Mutating a nanobody against a halobacterial DUF3194 protein

The target is a DUF3194 domain-containing protein from Halobacteria. The site spans a helix, neighbouring strands and loops, and mixes acidic side chains with hydrophobic ones.

Target sequence: MPTDDEVVATASEAAEGMIFSRYKRSAVRDLDITVGFEDGILDIDIYLNPPDDADPDPEAVVEEAIQAAESAVDELFADE

Starting nanobody (VHH): QVQLQESGGGLVQPGGSLRLSCAASGFTLSLRFMYWVRQAPEKGLEWVSTISANSGNPYYKDSVKGRFTVSRDNAKNTLYLQMNSLKPEDAAQYYCARGVLYLDSFFYRGQGTQVTVSS

Predicted structure:
Amino acid sequence: MPTDDEVVATASEAAEGMIFSRYKRSAVRDLDITVGFEDGILDIDIYLNPPDDADPDPEAVVEEAIQAAESAVDELFADE
Amino acid sequence: QVQLQESGGGLVQPGGSLRLSCAASGFTLSLRFMYWVRQAPEKGLEWVSTISANSGNPYYKDSVKGRFTVSRDNAKNTLYLQMNSLKPEDAAQYYCARGVLYLDSFFYRGQGTQVTVSS
């Protein structure tokens, strides 16, 4: 059974990976990803300071990042 | 816009059953972790159950394990909580919830549905 630290790392890495699959690292001014897993609740907070006139839309990218994080955690729990 | 609407609560006797529903709109339910939480009078919110995203893995608070079953119907974009063997301590307002993206994060949740268990 994965530890809370493993869940946090997995979610954070997947979210970060999705964001930088959409934006060049040099274009992002600031990114802070906070993950908690407590009482069966996976809480993912993302602060993204995007490039000016960002494309793709930053709200869509953050939503994709959350989906990626949740999918990665789901796979982590599916492992034996 | 994200909206959640709970239904299916009611008054039952101890040992009875209820099936709660949560109709979701504004997002695809199966792509997100979804939760059931409850609140009894003079108590804070209490986590009851989680269903994970794509795989749909269920998780339960120990006190409801074996009695409650969380599920979803992706075609209807609807989450369910089947509650069997209800006890007086299960009486509460029940909410379905989705986690939020922002700094003061809290669950998106609906109005809730009341479950009352009377002897």
């Amino acid at each position: 059974m994965p530890t809370d630290d493993e869940v946090v790392a997995t979610a954070s890495e997947a979210a970060e990976g999705m964001i930088f699959s959409r934006y060049k690292r040099s274009a992002v001014r600031d990114l802070d990803i906070t993950v908690g897993f407590e009482d069966g609740i996976l809480d993912i907070d993302i602060y993204l300071n995007p490039p000016d006139d960002a494309d793709p839309d930053p709200e869509a990218v953050v939503e994709e990042a959350i989906q990626a994080a949740e999918s990665a955690v789901d796979e982590l729990f599916a492992d034996e | 816009q994200v909206q959640l609407q709970e239904s299916g609560g009611g008054l039952v006797q101890p040992g009875g059953s209820l099936r709660l529903s949560c109709a979701a709109s504004g997002f695809t339910l199966s792509l997100r972790f979804m939760y059931w939480v409850r609140q009894a009078p003079e108590k804070g919110l209490e986590w009851v159950s989680t269903i994970s995203a794509n795989s749909g893995n269920p998780y339960y608070k120990d006190s409801v394990k074996g009695r409650f079953t969380v599920s979803r119907d992706n075609a209807k974009n609807t989450l369910y909580l089947q509650m069997n063997s209800l006890k007086p301590e299960d009486a509460a307002q029940y909410y379905c919830a989705r986690g939020v993206l922002y700094l003061d994060s809290f669950f998106y949740r609906g109005q809730g549905t009341q479950v009352t268990v009377s002897s």

All structures and outcomes here come from computational prediction and assessment of the interface, not from measurement. Numbering is sequential along each chain, with no antibody scheme, and residues belong to the nanobody unless marked as the target's.

At the start, CDR1 spans the target's helix and strand, CDR2 reaches target G40, D74 and F77, and framework W47 rests on target D39, G40 and I41. Each round mutates the best design so far, the parent, and is compared with it.

1. The Y59F/L103Y mutant is classified as affinity-enhancing in the prediction. In CDR2, Y59 lies against target F77, while F59 also reaches target F37 and G40, a nonpolar patch that may suit a ring without a hydroxyl. CDR3 position 103 only grazes the target either way. The two effects cannot be separated, and both mutations are kept.

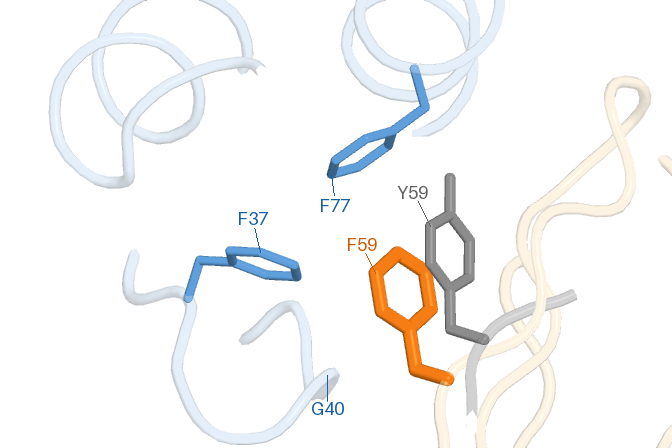
Y59F beside target F37, G40 and F77, with the old side chain gray, the new one orange and target residues blue. Throughout, dashed lines are the polar contacts of just the one model drawn; the discussion ignores those that don't recur across predictions.

2. The F33R variant is predicted to show far weaker binding than the parent. F33 in CDR1 nestles against target L42, E70 and V73, with a backbone hydrogen bond to target E70. Arginine yields no reliable binding pose, plausibly because its charge fits poorly among hydrophobic neighbours. The parent stays.

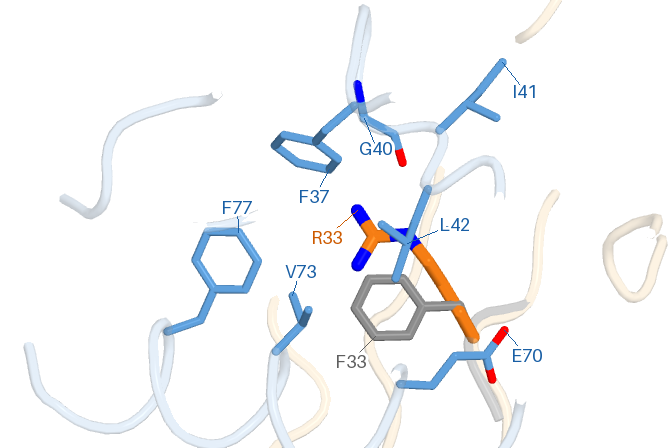
F33R overlaid on the parent's pose, near target L42, E70 and V73.

3. Incorporating A53Y and Y103K is predicted to reduce affinity sharply. In the parent, CDR2's A53 touches target D74 and hydrogen-bonds to it through the backbone, while Y103 brushes target D43. The variant cannot be placed with confidence. Tyrosine may crowd the helix, though the lysine could also matter. Both are dropped.

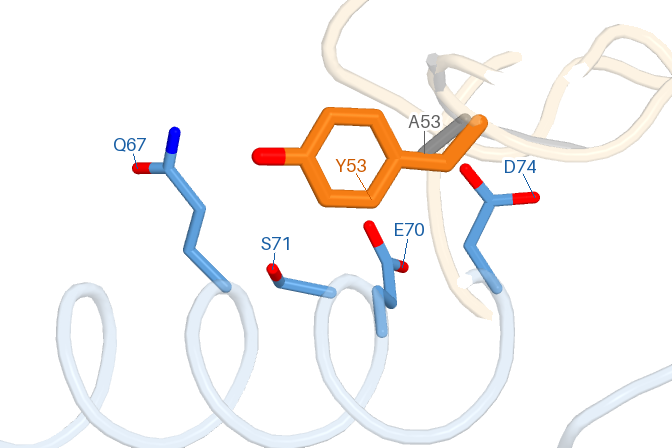
A53Y beside target Q67, E70, S71 and D74.

4. After L31M and V100A, the modelled binder holds the target about as tightly as the parent does. Either side chain at CDR1 position 31 skims target Q67 and E70. In CDR3, V100 rests on target D43, whereas alanine only grazes target D43 and I44. These contacts appear peripheral, and neither mutation is kept.

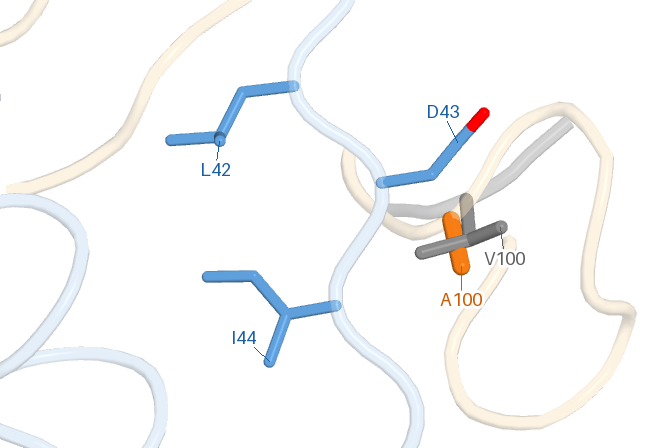
V100A beside target L42, D43 and I44.

5. Mutant F33A is computed to be strongly affinity-reducing. Alanine removes the ring that covers target L42, E70 and V73, and no dependable pose remains. Since no charge is added, losing the ring's packing seems damaging in itself. F33 stays.

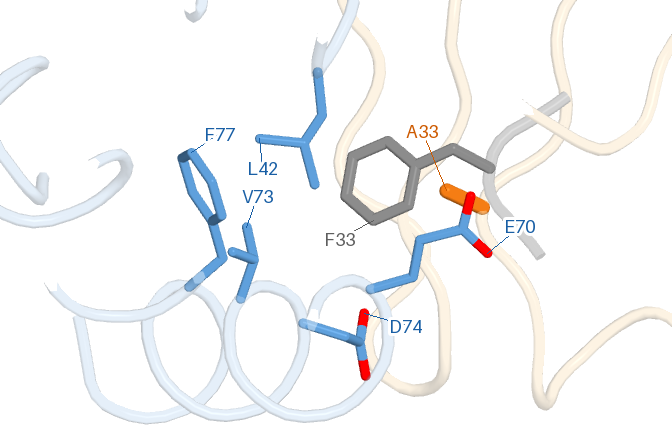
F33A beside target L42, E70 and V73.

6. The F33H/S55R variant is expected to bind far more weakly than the parent. It alters both the ring against target L42 and V73 and the CDR2 serine that hydrogen-bonds to target D74, and gives no convincing complex. Histidine may be too polar here, although its effect is not isolated. Both are discarded.

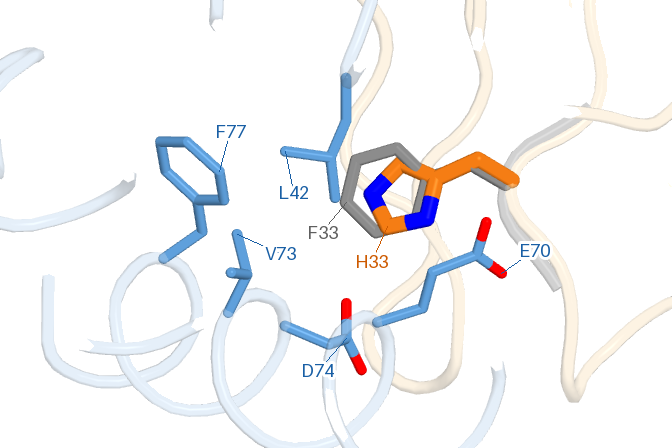
F33H overlaid on the parent's pose, near target L42, E70 and V73.

7. Incorporating Y35M and R98N greatly reduces predicted affinity. Y35 in CDR1 leans on target I41 and hydrogen-bonds to the backbone of target L42, while R98 in CDR3 forms a salt bridge with target E63. Neither replacement offers the same chemistry, but the variant's pose is uncertain and either could be responsible. The parent stands.

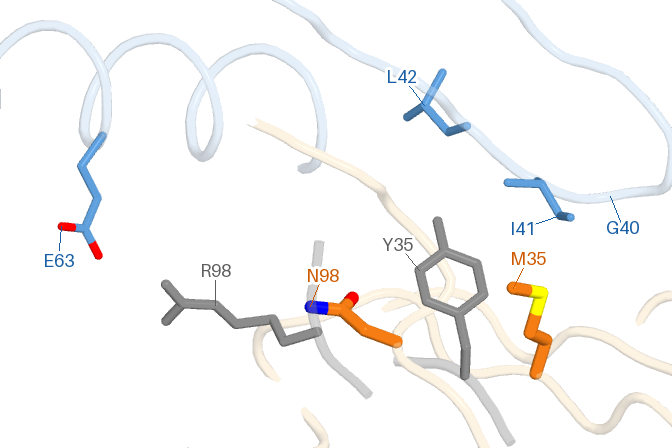
Y35M and R98N with target G40, I41, L42 and E63.

8. After R32N, the binder is predicted to hold the target more loosely than the parent does. R32 in CDR1 forms salt bridges with target E63 and E70; asparagine instead hydrogen-bonds to target Q67. A short neutral side chain apparently cannot replace a long positive one on this acidic helix, so R32 remains.

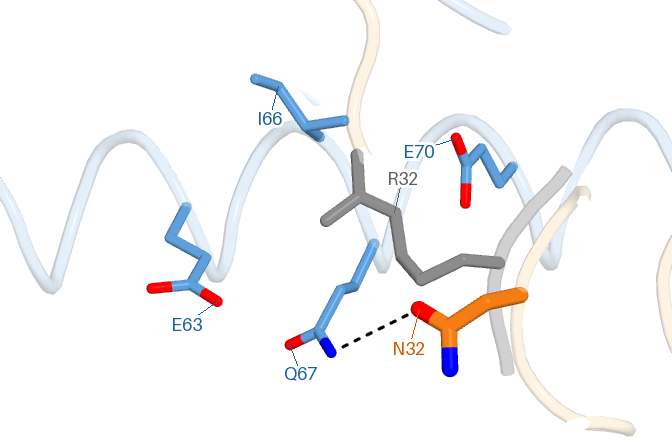
R32N beside target E63, Q67 and E70.

9. The F33E/S55G/Y102F mutant is classified by the prediction as strongly affinity-reducing. It removes the F33 ring and the serine hydroxyl that bonds to target D74, and alters a CDR3 residue that merely brushes target D43. No trustworthy pose emerges. Glutamate near target L42 and E70 is a likely, though unproven, culprit. None is kept.

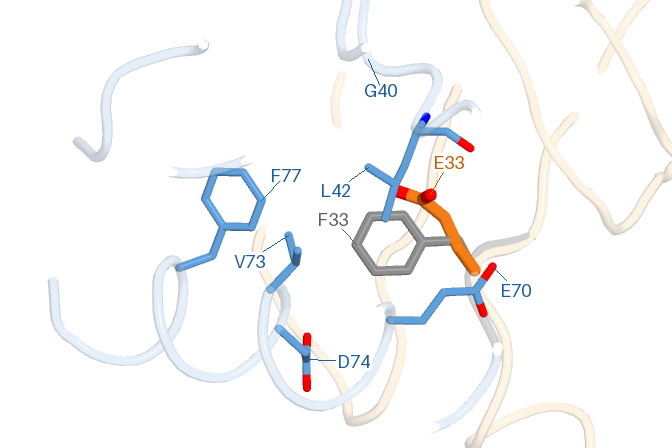
F33E overlaid on the parent's pose, near target L42, E70, V73 and D74.

10. The N54V variant is expected to show binding on par with the parent. This CDR2 position bonds to target D74 through its backbone, which valine does too. Elsewhere, R32 loses its salt bridge to target E63 but meets target Q67, and F106 contacts target E63. The parent is retained.

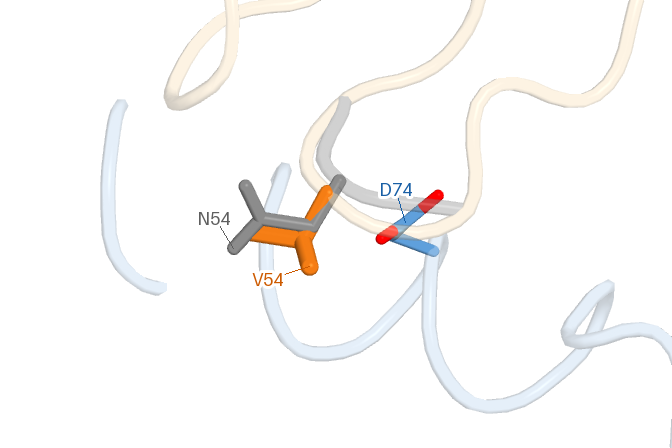
N54V beside target D74.

11. Incorporating N54K and S55H is predicted to boost affinity. Both positions keep their backbone bonds to target D74. H55 gives up serine's side-chain bond to that residue, but lies against target D74, E75 and A78 and hydrogen-bonds to target E75. F33 also reaches target D74. Broader helix contact may help, as may lysine's charge, and both mutations carry forward.

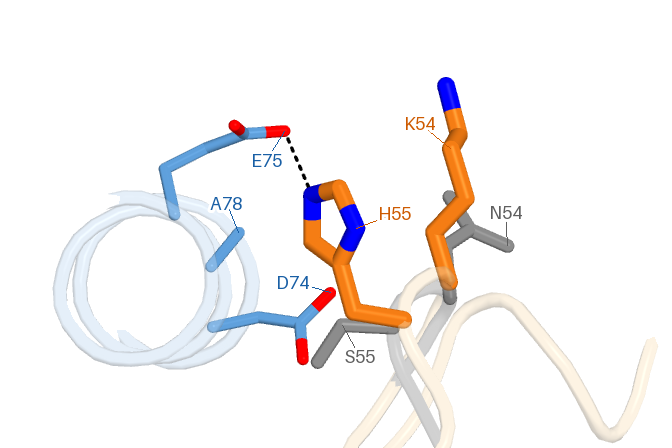
S55H and N54K beside target D74, E75 and A78.

12. After Y35N and Y103R, the modelled binder grips far more loosely than the parent. N35 makes no lasting contact where tyrosine engaged target I41 and L42, and T50 loses its hydrogen bond to the backbone of target G40. Y103, which rests on target D45 in this parent, becomes an arginine that skims target D45 and I46. New packing of L101 against target D43 evidently cannot compensate, and both mutations are dropped.

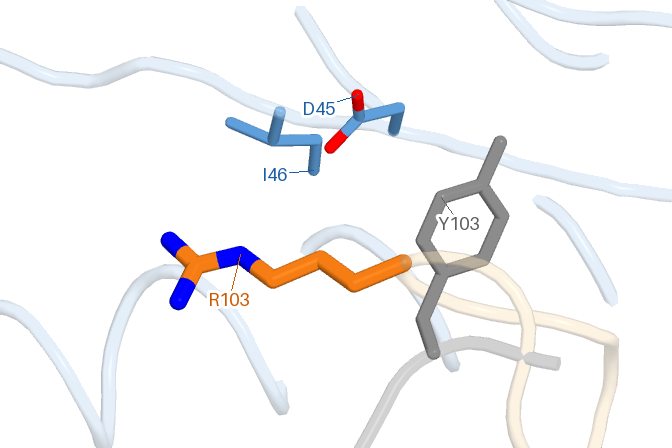
Y103R beside target D45 and I46.

13. Mutant Y35F/Y103V is computed to be strongly affinity-reducing. F35 still touches target I41 but lacks the hydroxyl for bonding to the backbone of target L42. V103 loses contact with target D45, and R32 with target Q67. The hydroxyl looks important, although position 103 could share the blame. The parent stays.

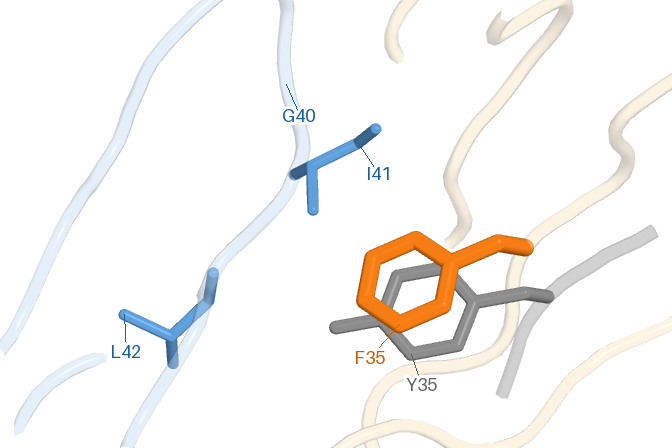
Y35F beside target G40, I41 and L42.

14. The N57F variant is expected to show stronger binding than the parent. In CDR2, asparagine only grazes target D74, F77 and A78, whereas phenylalanine settles against target F77 and A78. Covering this hydrophobic end of the helix probably explains the gain, even though F33 loses contact with target D74. The mutation is kept.

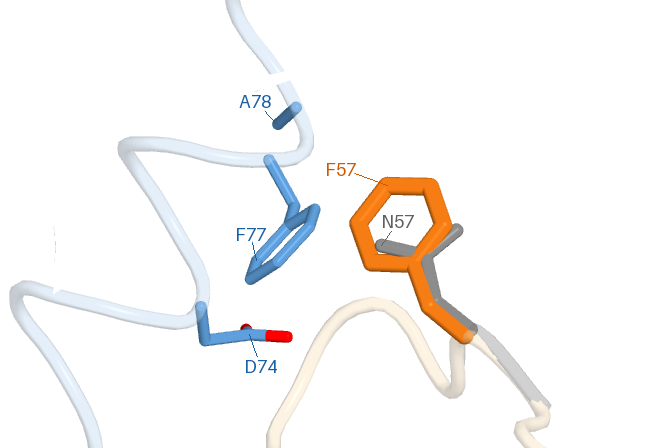
N57F beside target D74, F77 and A78.

15. Incorporating T50S and A53H is predicted to reduce affinity greatly. S50 preserves the hydrogen bond to target G40 but loses threonine's packing there. H53 touches target E70, S71 and D74 but lacks alanine's backbone bond to target D74, and H55 switches its side-chain bond from target E75 to target D74. Bulk at 53 may displace the loop, consistent with round 3, though neither round isolates it. Both are discarded.

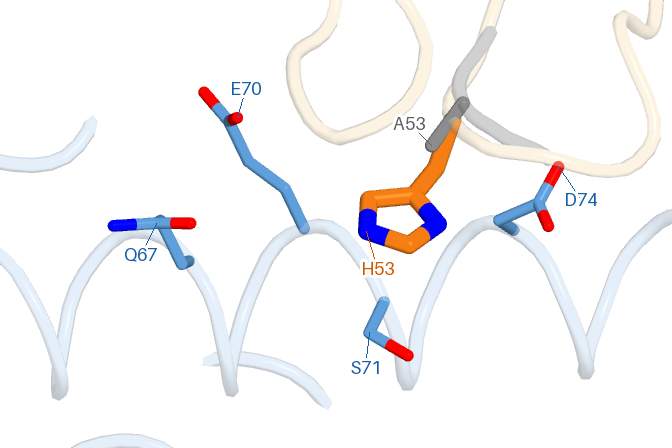
A53H beside target E70, S71 and D74.

16. After K54D, H55S and Y102D, the binder is predicted to hold the target more tightly than the parent does. D54 keeps the backbone bond to target D74. The restored S55 leaves target E75 and hydrogen-bonds to both the side chain and backbone of target D74, which F33 touches again. Position 102 loses contact with target D45, and F57 with target A78. Closer bonding around target D74 may outweigh these losses, but the contacts do not explain why added negative charges are tolerated by an acidic target. All three are kept.

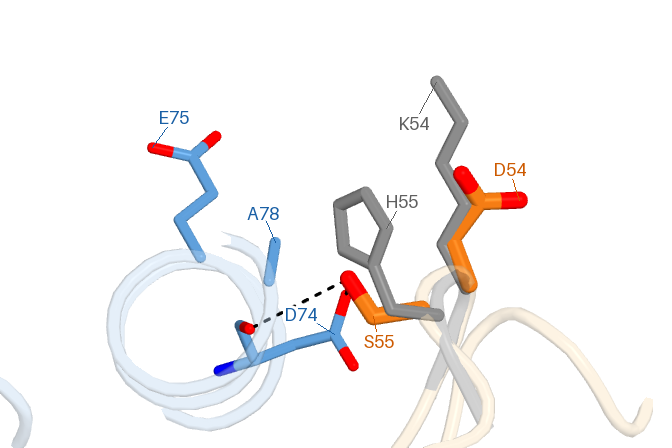
H55S and K54D beside target D74, E75 and A78.

The best design is the product of round 16, with predicted binding far better than the start's. Its net mutations are N54D, N57F, Y59F, Y102D and L103Y.

Final nanobody: QVQLQESGGGLVQPGGSLRLSCAASGFTLSLRFMYWVRQAPEKGLEWVSTISADSGFPFYKDSVKGRFTVSRDNAKNTLYLQMNSLKPEDAAQYYCARGVLDYDSFFYRGQGTQVTVSS

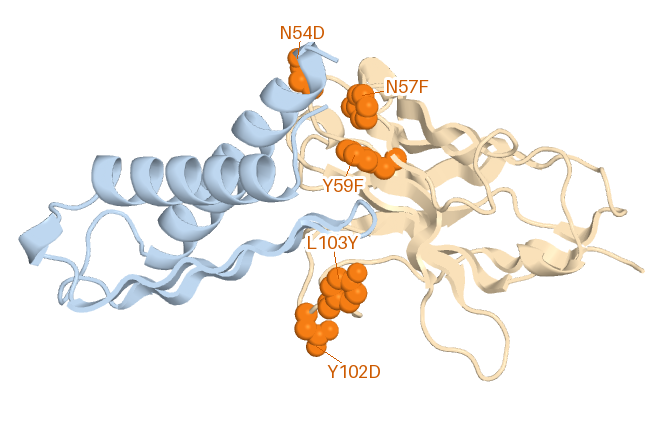
The final complex, with the target pale blue, the binder pale orange and side chains that differ from the start as orange spheres.

The predictions favor a hydrophobic centre bordered by polar anchors. In CDR1, that means phenylalanine at 33 against target L42 and V73, and arginine at 32 paired with target E70. Tyrosine at 35 and threonine at 50 seem suited to bonding with the target's backbone, though they are only ever changed alongside other residues.

In CDR2, the predictions favor residues 52 to 55 wrapping target D74 in hydrogen bonds, many from the backbone. Position 53 appears to need a small side chain, 54 accepts varied chemistry, and 55 works with serine or histidine. Phenylalanine at 57, and probably at 59, helps by covering the patch around target F77.

The predictions argue against shrinking or charging position 33 and against swapping R32 for a short neutral residue. Less certainly, they disfavor bulk at 53 and loss of the Y35 hydroxyl. Adding positive charge simply because the target is acidic brings no consistent predicted gain.